The target is Immunity protein 50 from Bacillales.

Target sequence: MWCEFLQRNKFLSSLYAGEVPKLLNVRMAEIKLSDDGRKFTVFFNMPRFADIPPSKWISLGYNTVFVELAFVDITEIMIKSSGGKYRGNIEIQKNEDGKFEVCISGTVEINLTADFGIVKEVTGYISETPE

Starting nanobody sequence: QVQLVETGGGLVQPGGSLRLSCTASGFTFGSDYEYWVRQAPGKGLEWLSGINLDTGDPSYARSVKGRFTISRDNAKNTLYLQMNSLQPDDTAVYFCVKSTFDEDEGTETEYWGQGTQVTVSS

This is the structural model for those sequences.
Amino acid sequence: MWCEFLQRNKFLSSLYAGEVPKLLNVRMAEIKLSDDGRKFTVFFNMPRFADIPPSKWISLGYNTVFVELAFVDITEIMIKSSGGKYRGNIEIQKNEDGKFEVCISGTVEINLTADFGIVKEVTGYISETPE
Amino acid sequence: QVQLVETGGGLVQPGGSLRLSCTASGFTFGSDYEYWVRQAPGKGLEWLSGINLDTGDPSYARSVKGRFTISRDNAKNTLYLQMNSLQPDDTAVYFCVKSTFDEDEGTETEYWGQGTQVTVSS
Repeated sequence: MWCEFLQRNKFLSSLYAGEVPKLLNVRMAEIKLSDDGRKFTVFFNMPRFADIPPSKWISLGYNTVFVELAFVDITEIMIKSSGGKYRGNIEIQKNEDGKFEVCISGTVEINLTADFGIVKEVTGYISETPE
Repeated sequence: QVQLVETGGGLVQPGGSLRLSCTASGFTFGSDYEYWVRQAPGKGLEWLSGINLDTGDPSYARSVKGRFTISRDNAKNTLYLQMNSLQPDDTAVYFCVKSTFDEDEGTETEYWGQGTQVTVSS
């Protein structure tokens, strides 16, 4: 499971009955490289809505889960982007040295290694084109 | 009501050590992560170290790994940061942060202490 070793993963995990969905063909609203290249942040819609949504989300009619992930103390990062809407697969693994290896493939290509990974925020909203 | 109180800051010489404490009181829903950040004069917030409350596993920013140690006393609901080999660049206000979430509301909240000043100078 891609989020198993990310910090602050408990709320995200509580939204799904069993394993959190794989991040295949997800819409990424934004990517950021910041802090002199030491921090990478990605914002995306989960590929499907929560299996076990909060009561408040049901009453508000939410249909989309929005996630912000951050990776900090980057050792190496490559970004290849030609512009346009970002869509692709996000693969997150923790290697034998305890570092995160993140690979994004699709309309943007990103490979990074980082010491620390965290779920920065998980929110719900209504999307006219749920994904 | 959740309250976080940091103690243990102060003036220390380069190479010295300090131990920060952060005691939480009040009611907390669904917490899995507690951490320390600092803010040096004229700079933004810098995450330093966090601890996973389910596993007890610590994490450290590269800038402090090997010098700082995070720990927690669950019985006292207190988070600690042992800071060794302090240098002038460690001068900052240090904050503890407790991350919580409410499963029914679907909201995440971070509670912050007031901060404690650490000054490293000869």

All structures and binding outcomes here are computed, not measured.

## Candidate 1: D54K

Asp54, in the binder's CDR2, forms a salt bridge with target Lys10. Following D54K, the binder is predicted to bind far more weakly than the starting design, which remains the reference. Lys54 finds no stable partner and the binder docks differently, probably because an attraction to Lys10 has become a repulsion.

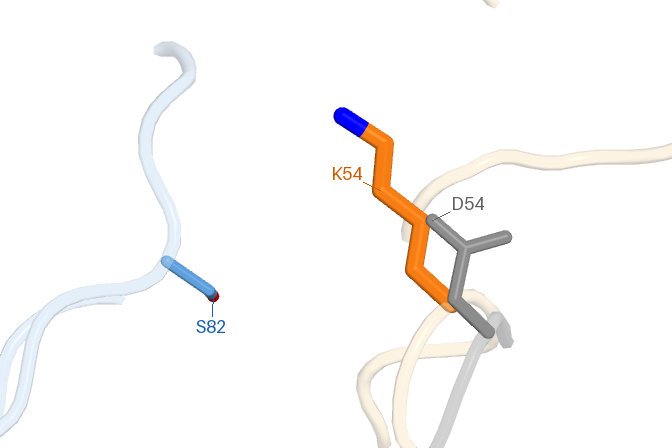
D54K with the old binder overlaid on the new pose, showing the old side chain in gray, the new one in orange and target Ser82 in blue. The close-ups each come from a single predicted structure, whose polar contacts are dashed; the description keeps to bonds found in a majority of the models.

## Candidate 2: G106Y

In CDR3, the backbone of Gly106 hydrogen bonds to target Trp57. Under G106Y, the interaction is expected to be strongly disfavoured. Tyr106 rests against target Lys56, but the binder shifts, losing hydrogen bonds to target Lys10 and Arg8 and packing against Phe116. The loop seems to need glycine's small size or flexibility.

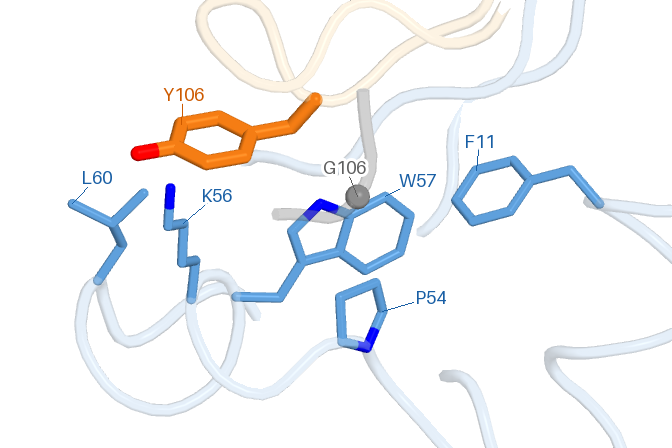
G106Y with target Phe11, Pro54, Lys56, Trp57 and Leu60.

## Candidate 3: D32F

Asp32 in CDR1 lies against target Arg8 and Lys10 and hydrogen bonds to the backbone of Asn9 and Lys10. Predicted binding after D32F is far worse than that of the reference. No reliable pose emerges, so the cause is uncertain, but a phenyl ring cannot replace those hydrogen bonds.

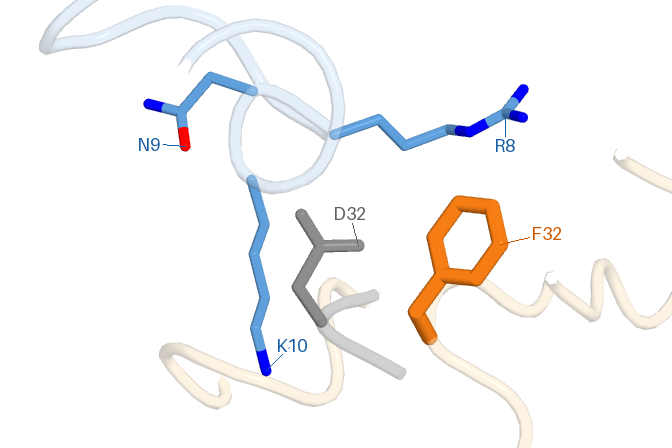
D32F with target Arg8, Asn9 and Lys10.

## Candidate 4: S99E

Ser99 in CDR3 touches and hydrogen bonds to target Arg8. With S99E, the modelled complex seems more loosely bound. Glu99 makes a salt bridge to Arg8, but binder Glu110 loses its own. The acids probably compete for one arginine, so the extra charge adds crowding with little benefit.

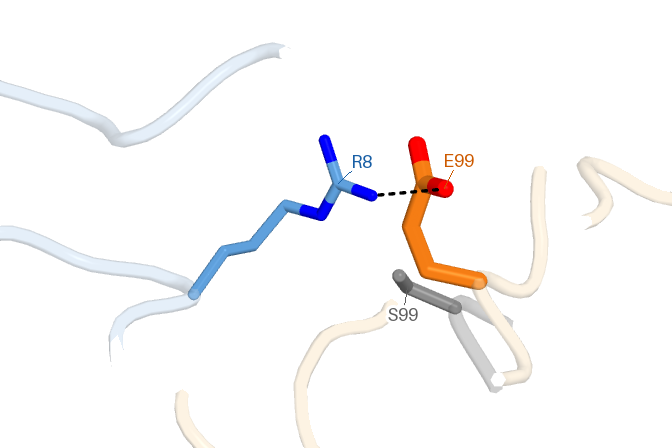
S99E beside target Arg8.

## Candidate 5: N52I

Asn52 in CDR2 hydrogen bonds to target Gln7. The computed result for N52I is much weaker binding. The binder can no longer be placed with confidence, plausibly because a branched hydrocarbon offers the glutamine no hydrogen-bonding partner.

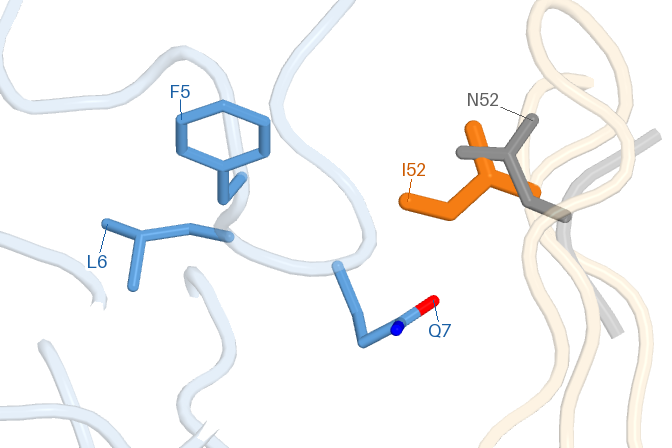
N52I with target Phe5, Leu6 and Gln7.

## Candidate 6: T107E/E110D

In CDR3, Thr107 only grazes target Phe11, while Glu110 forms a salt bridge with target Arg8. The binder with T107E/E110D is a stronger predicted hit and becomes the reference. Glu107 pairs with target Lys56, and Asp110 keeps the bridge to Arg8. The added charge pair, the shorter acid or both could help; this comparison cannot separate them.

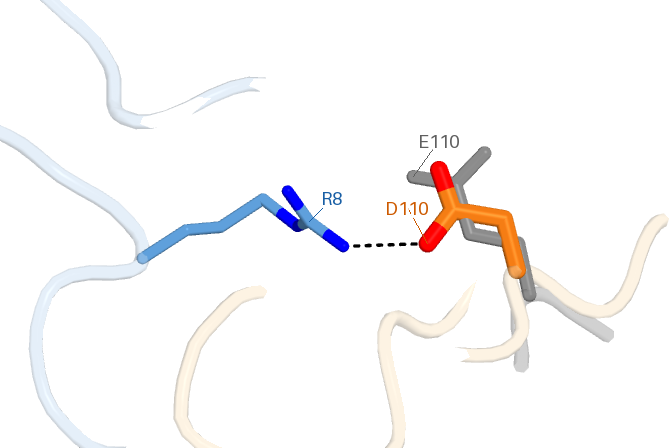
E110D beside target Arg8.

## Candidate 7: D54Y

In the reference, binder Asp54 both leans on target Lys10 and pairs with its charge. Following D54Y, the binder is predicted to bind far more weakly. There is no dependable pose to inspect, but tyrosine, like lysine earlier, removes the negative charge, suggesting that the salt bridge matters.

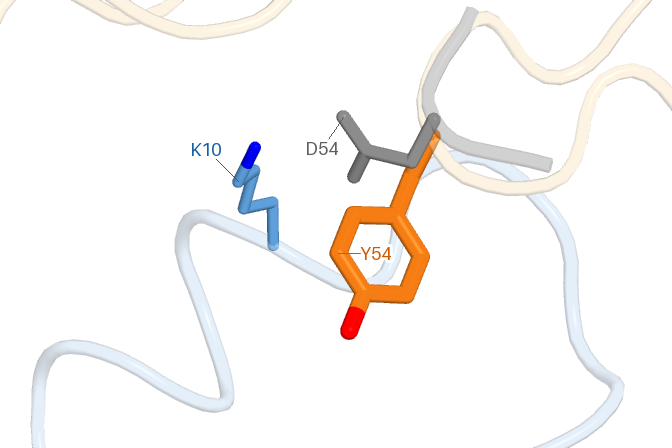
D54Y overlaid on the earlier design's pose, with target Lys10.

## Candidate 8: F101W/D104M

Phe101 in CDR3 sits against target Lys10 and Phe11, and binder Asp104 makes backbone hydrogen bonds with target Ser55 and Lys56. Under F101W/D104M, the interaction is expected to be essentially unaffected, and the pair is not carried forward. Both new residues keep the old contacts. Likely one aromatic ring stands in for another, while position 104 binds through backbone atoms that methionine also has.

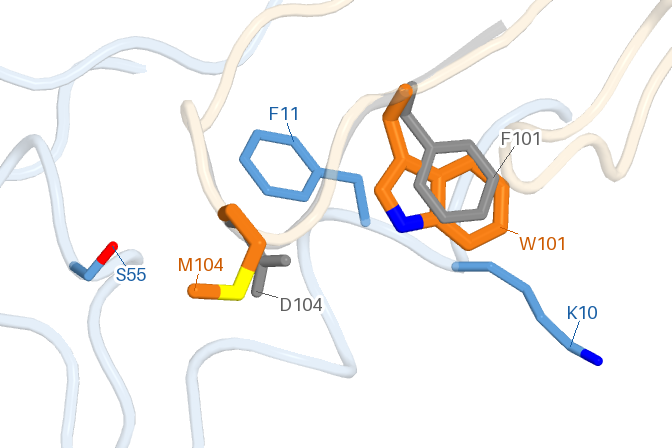
F101W/D104M with target Lys10, Phe11 and Ser55.

## Candidate 9: D110E

This mutation returns binder Asp110, which pairs with target Arg8, to glutamate while keeping Glu107. Predicted binding after D110E is worse than that of the reference. Glu110 bridges to both Arg8 and Lys120 of the target, but binder Asp32 loses its contact with Arg8 and its hydrogen bonds to the target backbone. The shorter acid thus helps in its own right, perhaps by holding Arg8 in a position that suits CDR1.

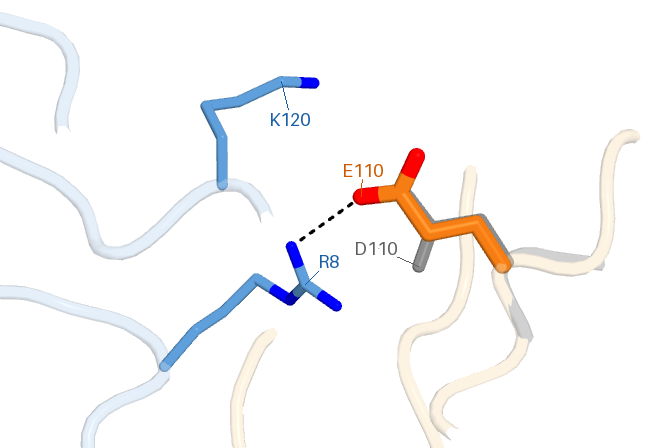
D110E with target Arg8 and Lys120.

## Candidate 10: D104P

Binder Asp104 holds target Ser55 and Lys56 through its backbone. With D104P, the modelled complex seems much more loosely bound. Pro104 makes no lasting contact, the pose moves, and binder Asp32 and Asp54 lose some of their contacts too. Unlike methionine, proline lacks a backbone NH and restricts the loop's shape, which probably explains the difference.

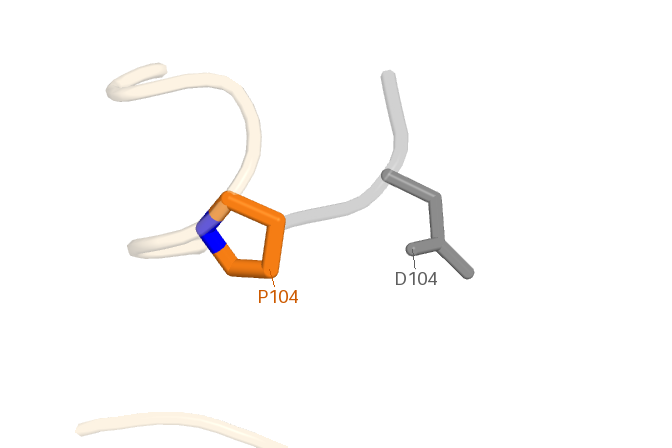
D104P with the old binder overlaid on the new pose and no target residue near enough to draw.

## Candidate 11: E103L

Glu103 in CDR3 only brushes target Phe11, Ser14 and Pro54. The computed result for E103L is tighter binding, so it joins the reference. Leu103 settles against Phe11. A hydrophobic side chain likely suits that ring better than a carboxylate with no charged partner.

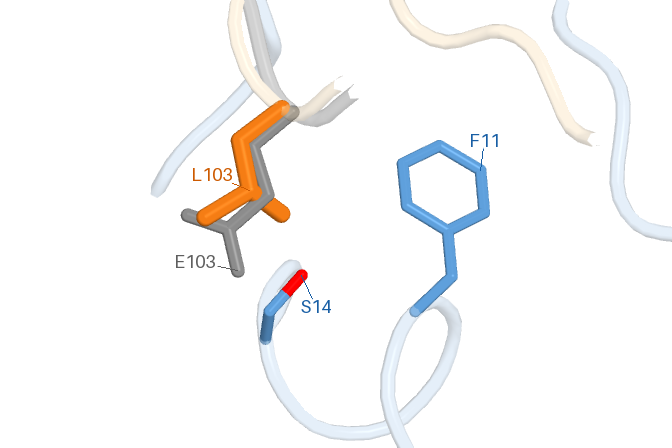
E103L with target Phe11 and Ser14.

## Candidate 12: Y33D/E105D

Tyr33 in CDR1 spans target Gln7, Arg8, Phe116 and Ile118, while Glu105 in CDR3 forms a salt bridge with target Lys56. The binder with Y33D/E105D is a far weaker predicted hit than the reference.

Asp33 touches Gln7 and hydrogen bonds to the Arg8 backbone but misses the hydrophobic pair. Asp105 touches Lys56 without a salt bridge. Binder Glu108 gains packing against Arg8, but binder Ser59 and Gly106 lose their contacts with target Phe116 and Trp57, respectively. Both replacements may be too short, and neither can be singled out.

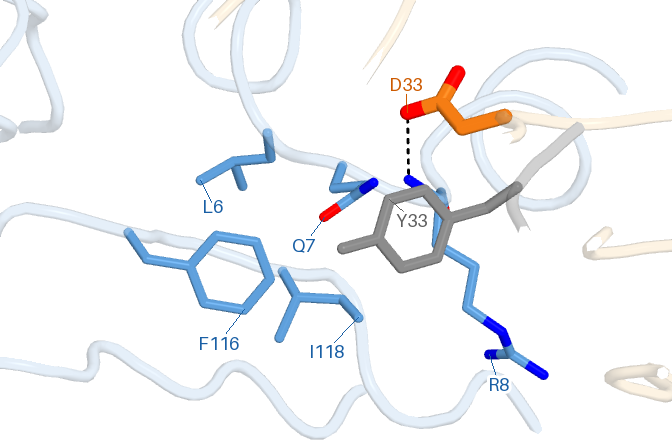
Y33D with target Leu6, Gln7, Arg8, Phe116 and Ile118.

## Candidate 13: Y33L/S59I

Binder Tyr33 shares target Phe116 with Ser59 of CDR2. Following Y33L/S59I, the binder is predicted to bind more weakly. Ile59 contacts target Gln7 and Phe116, whereas Leu33 keeps Gln7 and Arg8 but loses Phe116 and Ile118. Both replacements of Tyr33 give up this patch, hinting that the ring's reach matters, although neither is tested alone.

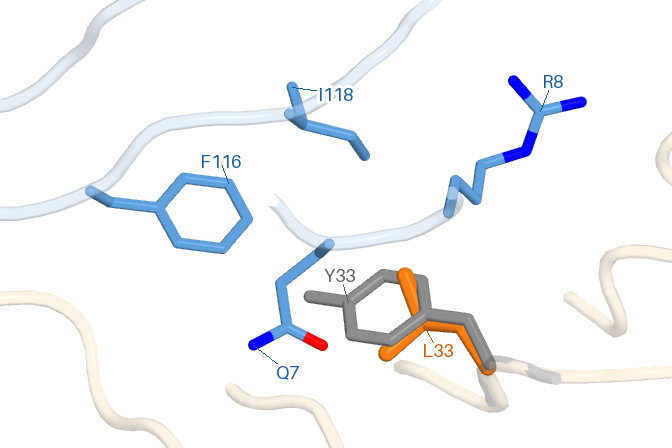
Y33L with target Gln7, Arg8, Phe116 and Ile118.

## Candidate 14: N52D

Binder Asn52, the hydrogen-bonding partner of target Gln7, becomes an acid of nearly the same shape. Under N52D, the interaction is expected to be disfavoured. Asp52 hardly contacts Gln7. Together with N52I, this suggests a need for the amide, which can donate a hydrogen bond where neither replacement side chain can.

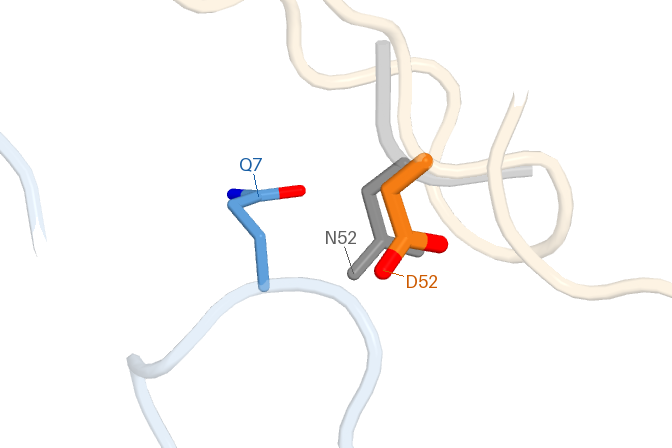
N52D beside target Gln7.

## Candidate 15: F101L/E108G

Binder Phe101 covers target Lys10 and Phe11. Glu108, also in CDR3, touches Phe11 and hydrogen bonds to the backbone of target Val122. Predicted binding after F101L/E108G is far worse than that of the reference.

Leu101 keeps both partners, but Gly108 only skims target Arg8 and Phe11. Hydrogen bonds from binder Asp32 to target Asn9 and from binder Asp104 to target Ser55 also disappear. Removing the side chain at 108 may leave a gap and loosen the loop, though the smaller residue at 101 could contribute.

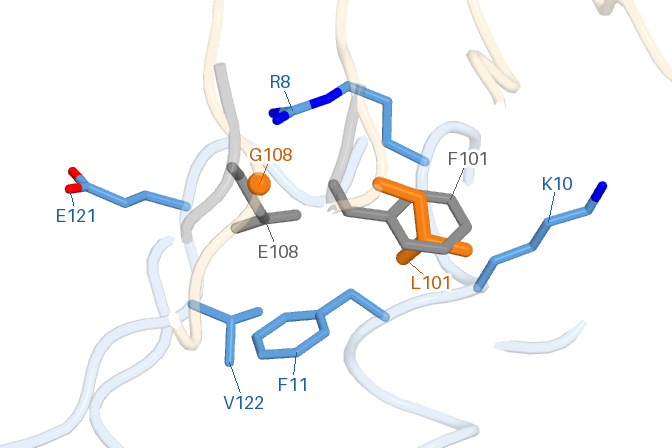
F101L/E108G with target Arg8, Lys10, Phe11, Glu121 and Val122.

## Candidate 16: E108M

Here binder Glu108, with its contacts to target Phe11 and the Val122 backbone, changes alone. With E108M, the modelled complex seems more tightly bound, and the mutation is kept. Met108 gives up the hydrogen bond but nestles among target Arg8, Phe11, Glu121 and Val122. Broader packing probably outweighs the loss, and removing a negative charge near Glu121 may also help.

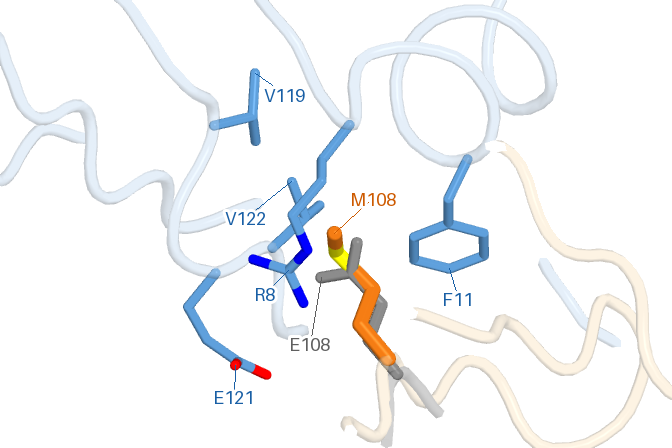
E108M with target Arg8, Phe11, Val119, Glu121 and Val122.

## What the predictions favour

Candidate 16 is the best overall. It carries E103L/T107E/E108M/E110D, has a confidently modelled interface, and is predicted to bind far better than the starting design.

Final sequence: QVQLVETGGGLVQPGGSLRLSCTASGFTFGSDYEYWVRQAPGKGLEWLSGINLDTGDPSYARSVKGRFTISRDNAKNTLYLQMNSLQPDDTAVYFCVKSTFDLDEGEMTDYWGQGTQVTVSS

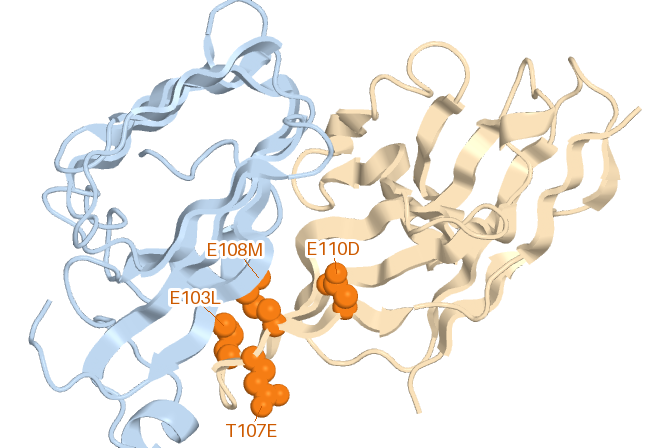
The whole final complex, with the target in pale blue, the binder in pale orange and side chains that differ from the start as orange spheres.

The predictions favour closely matched polar partners along target Gln7 to Lys10: binder Asn52 for Gln7, Ser99 and the short acid Asp110 for Arg8, Asp32 for the backbone, and Asp54 for Lys10. Binder Glu105 pairs with target Lys56, whereas Glu107's bridge to that lysine is absent from the final model, leaving its value uncertain. Framework Arg62 engages target Asp73, Thr75 and Asp115 but is never varied.

The target's hydrophobic patches favour sizeable nonpolar or aromatic side chains. Target Phe11 takes binder Leu103, Met108 and an aromatic ring at 101. Target Phe116 and Ile118 take binder Tyr33, with Trp47 and Ser59 also against Phe116. Binder position 104 appears to need mainly an available backbone, and 106 does better as glycine than as tyrosine.

The predictions argue against proline at 104, bulk at 106, and stripping the polar groups from 32, 52 or 54. They also warn against adding a salt bridge that displaces existing contacts, as glutamate does at 99 and 110.